User: The target is DNA transformation protein from Gammaproteobacteria.

Target sequence: MSANQFANSLHDVFSTFGPIHLKRMFGGHGVFSQGKMFALVVSDQLYIKVDAGMKQALEERGYSPFTYVRQGKTIALSYMEAPEEIYDDPDDACDWARQAYAAALAGK

Starting nanobody: QLQLVESGGGLVQAGGSMRLSCAASGTISGDVMGWHRQAPGKQRELVAKISQYGTKYDDSVKGRFTISRDNTKNTVYLQMNSLKVEDTAVYYCAAMPRKMVGTTYWGQGTQVTVSS

Computed backbone of the complex, before any changes:
């Protein structure tokens, strides 16, 4: 599945959560609901927006934040690798997306 | 309430092997199960995890440790081979609910001491 095919599959993955809009952004896609970005896709990896509690829970399960390098230093954003149940269970995808959306609203 | 009880820890010489067990008081088939460790003066860190999607290991133990589970016995195992002094830690079993962000259940831990 190509990177565009993976990003487009998210319409089905989040179908229970609601309509999403994909916007191409520097080598990947931003994932939006009602004008707010709650997830991003880079290199066929979905990352979801997290608050501190979600970050801790996902770190305990061994997931990593989205990172990029700036001036030789690794910078982590408040987006975490999406857990596998998102792809397997529409209700889990909806629950995670609702929390990510809430975190996005609180963050900016 | 899910309870986790670790066993199998103790003293072992460097280069030796040890097998840890974690008995759960209830069904664990839907959970992400893991082993974490905490060495003196350090933070607790994930060593290995197992779920329906497979296994993952910390780089420091890859090729030496193997996590497995028997869902019919609600038990998780950590086979530790080629043990090093730096593997000395309290090892904790953890049950991390898969379906949503929830409470991680922790065992009380078992001491593993690797002597040179």
């Amino acid at each position: 599945m190509s990177a565009n095919q993976f990003a487009n599959s998210l319409h089905d993955v989040f179908s229970t959560f609601g309509p999403i809009h994909l916007k191409r952004m520097f080598g990947g896609h931003g994932v939006f609901s009602q004008g707010k970005m709650f997830a991003l896709v880079v290199s066929d990896q979905l990352y979801i927006k997290v608050d501190a509690g979600m970050k801790q829970a996902l770190e305990e399960r061994g997931y990593s934040p989205f990172t990029y390098v700036r001036q030789g230093k690794t910078i982590a954003l408040s987006y975490m690798e999406a857990p596998e149940e998102i792809y397997d269970d529409p209700d889990d995808a909806c629950d995670w997306a609702r929390q990510a959306y809430a975190a996005a609203l609180a963050g900016k | 309430q899910l309870q986790l009880v670790e066993s199998g820890g103790g003293l072992v010489q460097a280069g030796g092997s040890m097998r840890l067990s974690c008995a759960a008081s209830g069904t664990i088939s839907g959970d992400v199960m893991g082993w974490h460790r905490q060495a003196p003066g350090k933070q607790r860190e994930l060593v290995a995890k197992i779920s329906q999607y497979g296994t993952k290991y910390d780089d420091s133990v890859k090729g030496r440790f193997t996590i497995s589970r028997d869902n019919t016995k609600n038990t998780v195992y950590l086979q530790m081979n080629s043990l090093k002094v730096e593997d000395t830690a309290v090892y904790y079993c953890a049950a991390m609910p898969r379906k949503m962000v929830g409470t991680t259940y922790w065992g009380q831990g078992t001491q593993v001491t690797v002597s040179s």

Expert: All structures and binding changes here are computed rather than measured, and reflect how a structure prediction model rates each variant's interface.

User: What does K49Y/V101L do to the binder?

Expert: Binder Lys49, in CDR2, rests against target Arg61 and hydrogen-bonds to its backbone, while Val101, in CDR3, grazes target Gln99. The pair is expected to reduce affinity, so the starting design stays the parent. The variant has no reliable pose, which leaves the cause open.

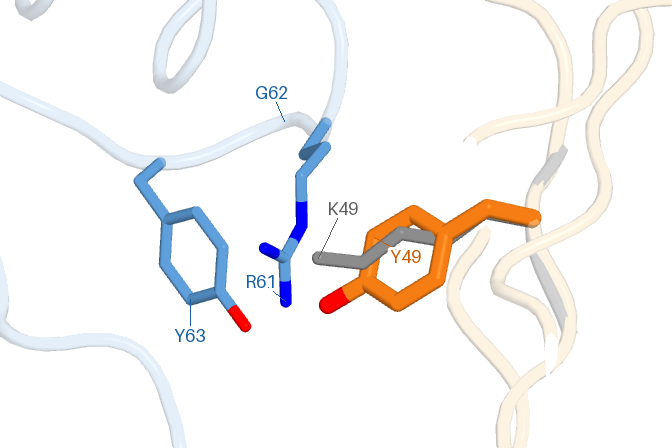
K49Y is shown near target Arg61, Gly62 and Tyr63, with the old side chain gray, the new one orange and target residues blue. Here and below, any dashes link polar atoms that lie close in one sampled model; the text follows the consensus of the predictions, so the two can differ.

User: What about M96R/V101S?

Expert: In the binder's CDR3, Met96 lies against target Glu60 and Arg61, and Val101 skims target Gln99. These swaps are predicted to be damaging and are dropped. No dependable complex emerges, though a new arginine might be repelled by target Arg61.

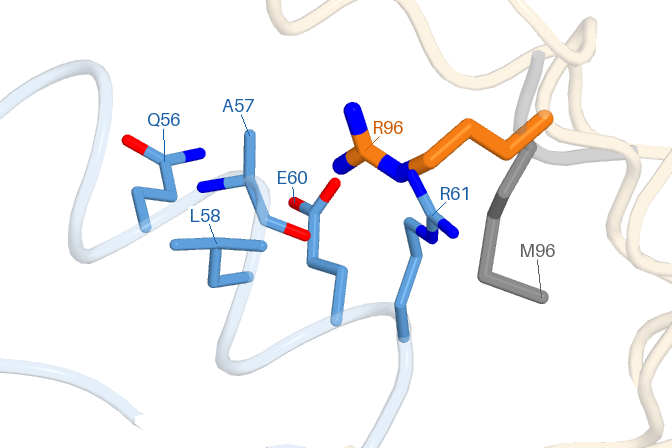
M96R is shown near target Ala57, Glu60 and Arg61.

User: And M96F/M100P?

Expert: Binder Met96 contacts target Glu60 and Arg61, while Met100 only brushes target Trp96. This variant is expected to enhance affinity greatly and becomes the parent. Binder Phe96 covers the same helical residues, Pro100 has no stable contact, and Arg98 loses its backbone hydrogen bond to target Arg61. A rigid ring may pack better than flexible methionine, and proline may stiffen CDR3, but neither swap can be credited alone.

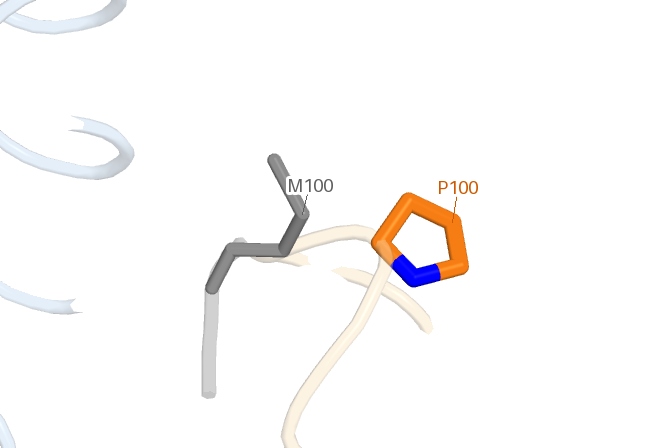
M100P is shown with no target residue close enough to draw.

User: How does Y53F/F96Y fare?

Expert: Binder Tyr53, in CDR2, lies across target Glu84, Glu85 and Asp88, hydrogen-bonding to the last. Phe96 covers target Glu60 and Arg61. A large reduction in affinity is expected, and the parent stands. One ring loses a hydroxyl and the other gains one, but without a trustworthy pose it is unclear which matters.

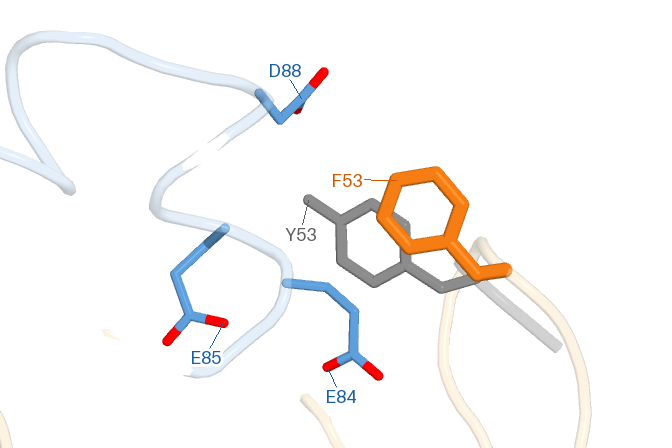
Y53F is shown beside target Glu84, Glu85 and Asp88.

User: What if those positions become amides, with Y53N/F96Q?

Expert: This removes the binder's rings from target Glu84, Glu85 and Asp88 and from target Glu60 and Arg61. It is predicted to be severely damaging and is set aside. The binder cannot be placed with confidence; smaller polar side chains plausibly fail to replace the broad aromatic surfaces.

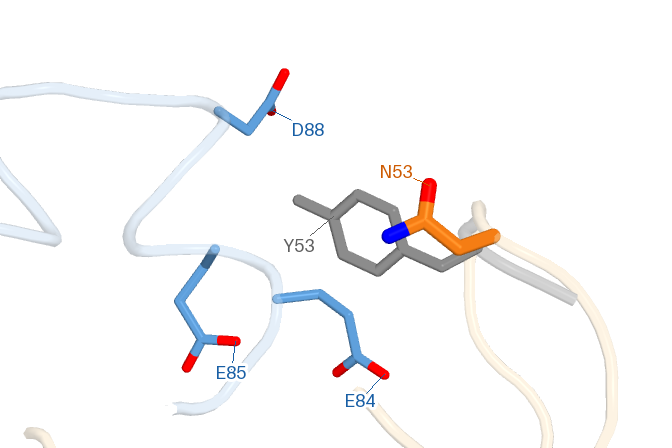
Y53N appears with target Glu84, Glu85 and Asp88.

User: And Y53F/F96T?

Expert: Binder Tyr53 gives up the hydroxyl that can bond to target Asp88, and Phe96 gives up its ring on target Glu60 and Arg61. Affinity is expected to fall sharply, so neither swap is kept. There is no firm pose, though losing a hydrogen bond together with packing surface could account for it.

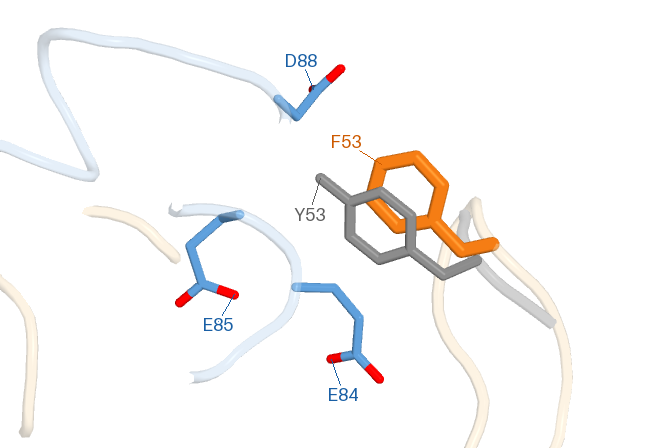
Target Glu84, Glu85 and Asp88 are drawn around Y53F.

User: What happens with Y53K/R98E?

Expert: Binder Tyr53 sits on the acidic patch around target Asp88, and Arg98 forms a salt bridge with target Asp92. The combination is predicted to be highly damaging, leaving the parent in place. No convincing pose results. Glutamate may be repelled where arginine is attracted, but the lysine could contribute too.

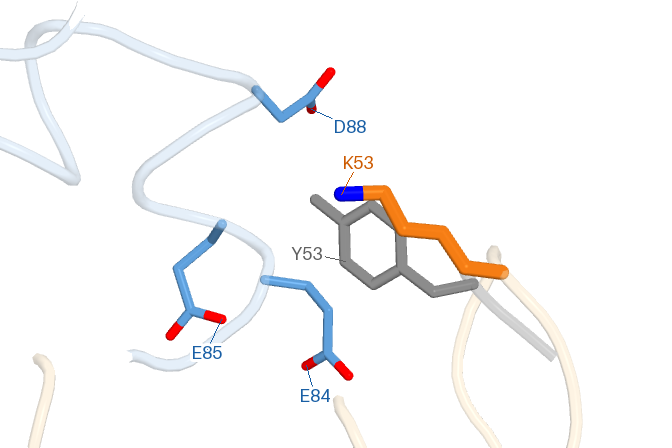
Y53K is shown beside target Glu84, Glu85 and Asp88.

User: How about F96Y/V101P?

Expert: Binder Phe96 contacts target Glu60 and Arg61, and in this parent Val101 nestles against target Asp95, Trp96 and Gln99. The swaps are expected to reduce affinity greatly and are discarded. With the pose uncertain, a poorly accommodated hydroxyl or a CDR3 distorted by consecutive prolines are only possibilities.

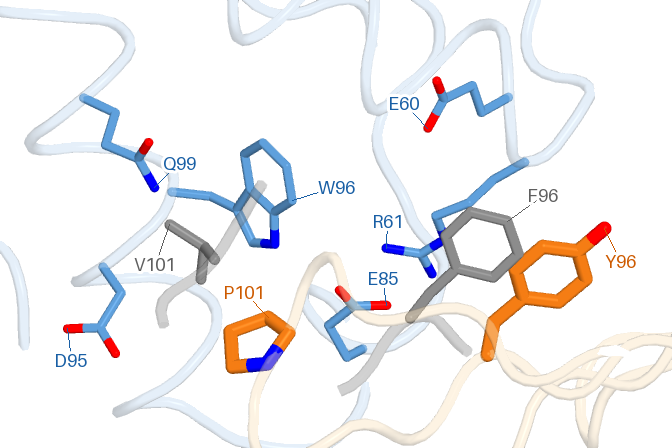
F96Y/V101P is shown with target Glu60, Arg61, Asp95, Trp96 and Gln99.

User: What does K49R/Y53D do?

Expert: Binder Lys49 hydrogen-bonds to the backbone of target Arg61, and Tyr53 to target Asp88. The prediction is strongly damaging, so the parent remains. Binder Arg49 keeps the backbone bond and reaches target Tyr63, but Asp53 brings negative charge close to target Glu84 and Asp88. That repulsion probably outweighs a new hydrogen bond from binder Ser51 to target Glu84 and a salt bridge from binder Arg98 to target Asp88.

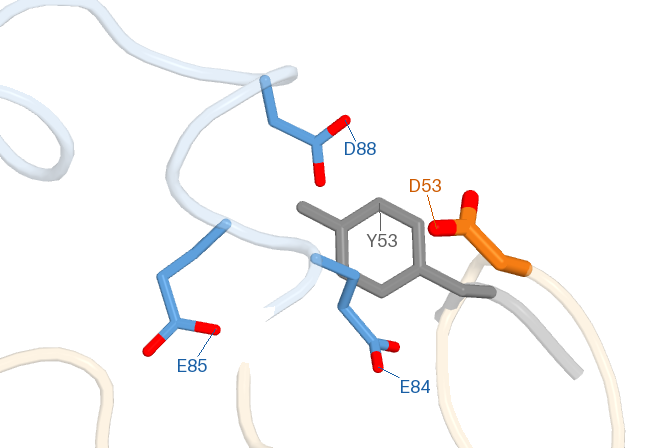
Y53D appears beside target Glu84, Glu85 and Asp88.

User: And F96E/T104Y?

Expert: Both binder residues meet target Glu60, Phe96 by packing and Thr104 through a hydrogen bond. Much lower affinity is expected, and the variant is dropped. It has no reliable placement, though trading a ring for a carboxylate beside target Glu60 could cost packing and add repulsion.

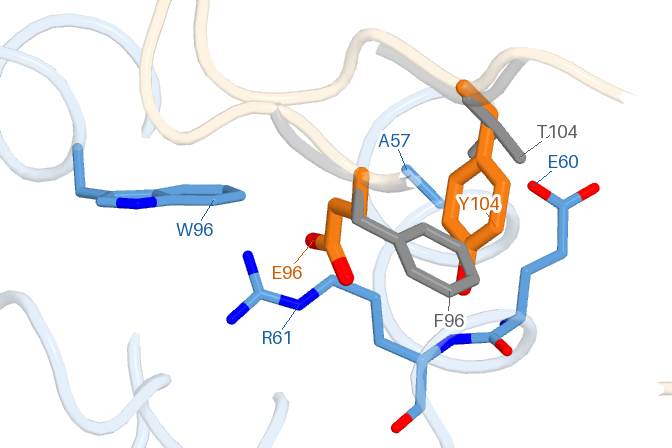
F96E/T104Y is shown with target Ala57, Glu60, Arg61 and Trp96.

User: What about V32D/V101L?

Expert: Binder Val32, in CDR1, just reaches target Arg61, while Val101 contacts target Asp95, Trp96 and Gln99. The pair is predicted to be advantageous, and both swaps join the parent. Binder Asp32 forms a salt bridge with target Arg61, whereas Leu101 touches only target Gln99. The charge pairing is the likelier source of the gain, although it is not tested alone.

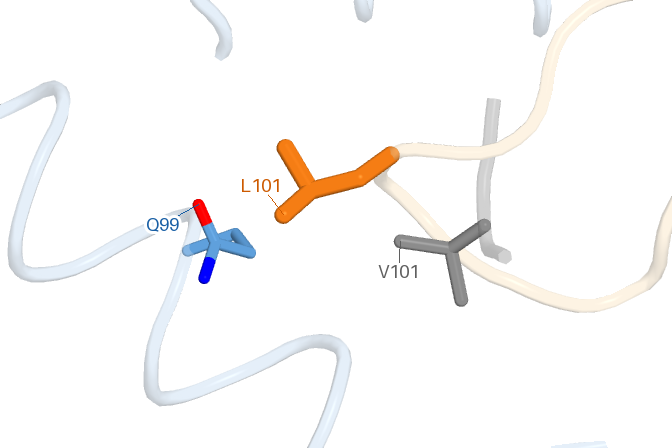
V101L is shown next to target Gln99.

User: How does D31Y/K49T compare?

Expert: Binder Asp31, in CDR1, has no lasting contact. Binder Lys49 leans on target Arg61 and bonds to its backbone, with their positive charges close together. The variant is expected to enhance affinity and becomes the parent.

Binder Thr49 keeps the bond and packing without the charge, which may relieve repulsion, while Tyr31 still has no steady partner. Binder Lys56 gains packing against target Gly62 and Tyr63 and a salt bridge to target Glu84, though Thr104 loses its bond to target Glu60.

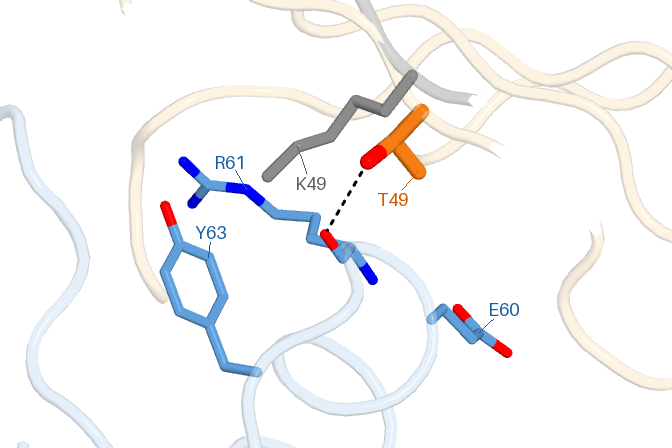
K49T is shown with target Glu60, Arg61 and Tyr63.

User: What comes of F96W/R98K?

Expert: Binder Phe96 covers target Glu60 and Arg61, and Arg98 now rests on target Glu85. The swaps are predicted to be tolerated, with essentially unchanged affinity, so the parent is retained. Both new residues preserve that packing, and binder Trp96 adds a hydrogen bond to target Glu60. Keeping an aromatic ring and a long basic side chain seems sufficient here.

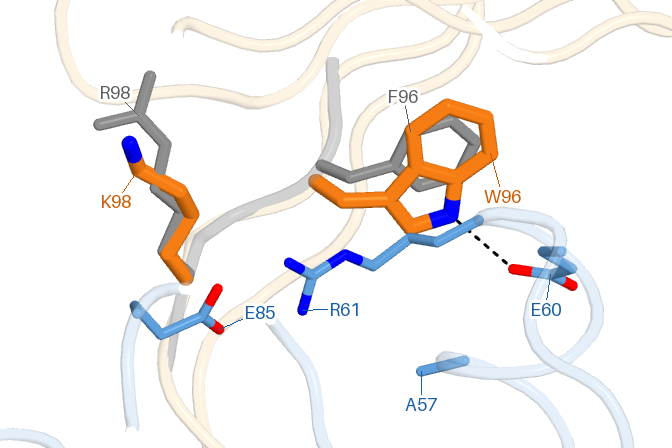
F96W/R98K appears with target Ala57, Glu60, Arg61 and Glu85.

User: And D32H/Y53K?

Expert: Binder Asp32 pairs with target Arg61, and Tyr53 spans target Glu84, Glu85 and Asp88. Reduced affinity is expected, so the parent stays. Binder His32 hydrogen-bonds to target Arg61 and touches Glu84, while binder Lys53 makes a salt bridge to target Asp88 and a backbone hydrogen bond to Glu84. Other polar contacts appear, but the salt bridges from binder positions 32 and 56 disappear, which may cost more than the additions return.

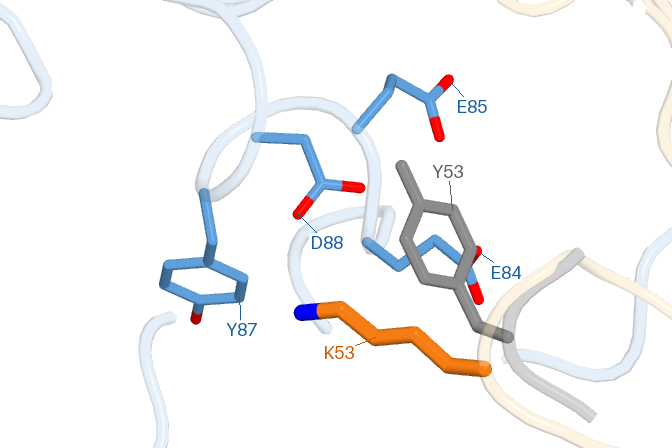
Y53K is shown with target Glu84, Glu85, Tyr87 and Asp88.

User: What about D32G/T49E?

Expert: Both binder residues hold target Arg61, Asp32 through charge and Thr49 through packing and a bond to its backbone. This is predicted to be very damaging and is not carried forward. No credible pose is available to explain it, but an acid at binder position 49 apparently cannot stand in for the one at 32.

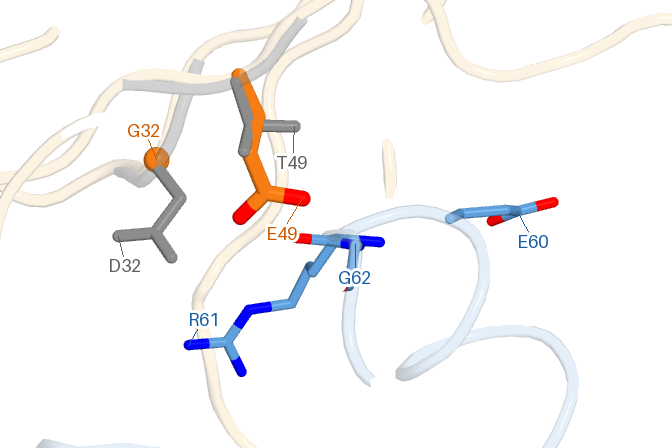
D32G/T49E is shown near target Glu60, Arg61 and Gly62.

User: How does D32I/K56H do?

Expert: Binder Asp32 bridges to target Arg61. Lys56, in CDR2, bridges to target Glu84 and lies along the target loop at Gly62 and Tyr63. The swaps are expected to reduce affinity and are left out. Binder Ile32 merely packs against target Arg61, His56 hardly reaches target Gly62, and binder Thr49 loses its hydrogen bond. New CDR3 contacts, including binder Arg98 pairing with target Asp92, seem not to repay the lost salt bridges.

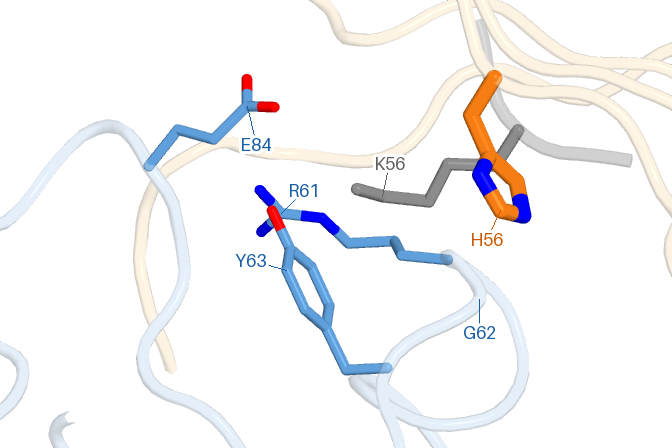
K56H appears with target Arg61, Gly62, Tyr63 and Glu84.

User: And K56Y/L101S?

Expert: Binder Lys56 engages target Gly62, Tyr63 and Glu84, and Leu101 rests on target Gln99. The predicted effect is damaging, and the parent holds. Binder Tyr56 retains only target Gly62, and Ser101 scarcely meets target Gln99. Lost charge pairing and thinner packing could both contribute, despite a new hydrogen bond from binder Ser51 to target Glu84.

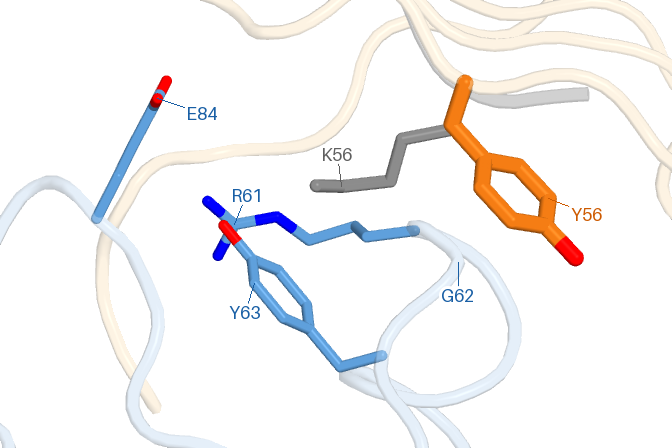
K56Y is shown with target Arg61, Gly62, Tyr63 and Glu84.

User: What does Y53F/P97I change?

Expert: Binder Tyr53 hydrogen-bonds to target Asp88, and Pro97, in CDR3, lightly touches target Arg61. Affinity is expected to drop, so neither swap is adopted. Binder Phe53 keeps the ring's packing but not its bond, Ile97 remains marginal, and Thr104 regains its bond to target Glu60. The missing hydroxyl is a plausible cause, as is a looser loop without proline.

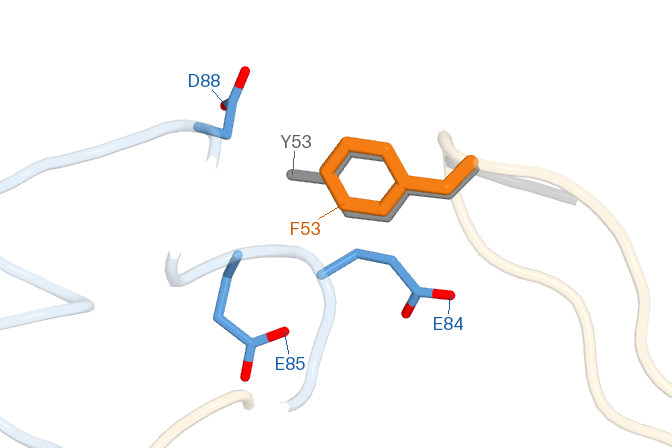
Y53F appears next to target Glu84, Glu85 and Asp88.

User: And Y53F/P100D?

Expert: Binder Tyr53 bonds to target Asp88, and in this parent Pro100 sits against target Asp95, Trp96 and Gln99. The pair is predicted to be severely damaging and is rejected. Binder Phe53 again packs without the bond. Binder Asp100 makes a backbone hydrogen bond to target Arg61, Leu101 moves to target Met54 and Ala57, and binder Asp32 loses its salt bridge. CDR3 appears to rearrange, perhaps because aspartate is less rigid than proline and unwelcome beside target Asp95.

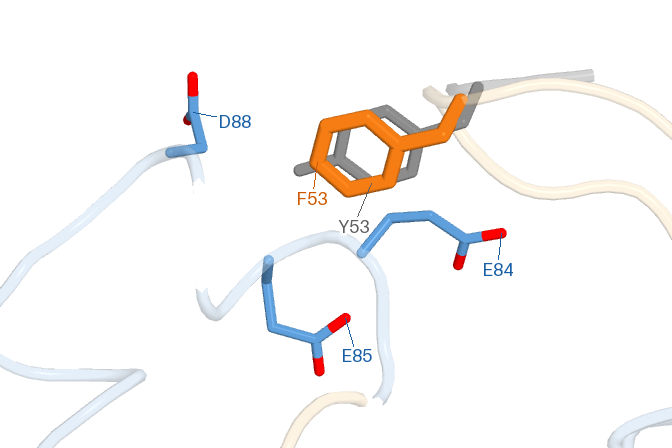
Y53F is drawn with target Glu84, Glu85 and Asp88.

User: Which design is best overall?

Expert: The parent carrying D31Y/V32D/K49T/M96F/M100P/V101L is best. Its interface is confidently modelled, and its swaps together are expected to enhance affinity greatly over the start.

Its sequence: QLQLVESGGGLVQAGGSMRLSCAASGTISGYDMGWHRQAPGKQRELVATISQYGTKYDDSVKGRFTISRDNTKNTVYLQMNSLKVEDTAVYYCAAFPRKPLGTTYWGQGTQVTVSS

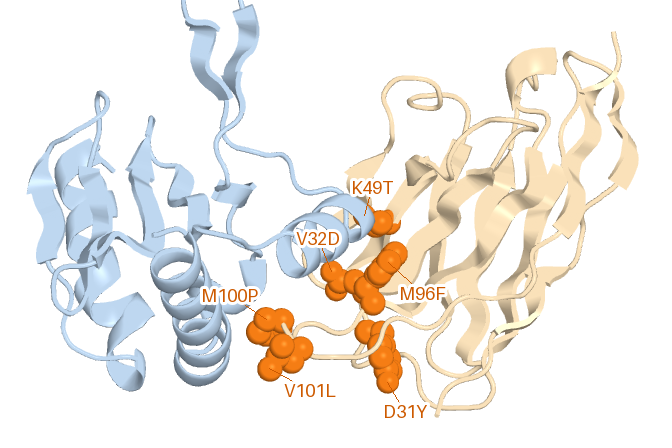
The whole final complex is shown with the target pale blue, the binder pale orange and side chains that differ from the start as orange spheres.

User: What does this target want from a binder?

Expert: The predictions favor surrounding target Arg61 with an acid at binder position 32, a small neutral hydrogen-bonding residue such as threonine at 49, and phenylalanine or tryptophan at 96. The binder's framework residues His36 and Trp106 add packing against neighboring target Glu60.

The rest of the site is largely acidic. There the predictions favor binder Tyr53, with both ring and hydroxyl, at target Glu84, Glu85 and Asp88; binder Lys56 pairing with target Glu84; and arginine or lysine at binder position 98 against target Glu85. Binder Lys99, never varied, bridges to target Asp92 and Asp95, while binder Pro100 and Leu101 offer nonpolar surface to the helix bearing target Gln99.

Because the swaps come in pairs, these individual preferences are inferences. With that limit, the predictions favor avoiding acids at binder positions 53, 96, 98 and 100, tyrosine or nonaromatic polar residues at 96, and swaps that give up the salt bridges at 32 and 56.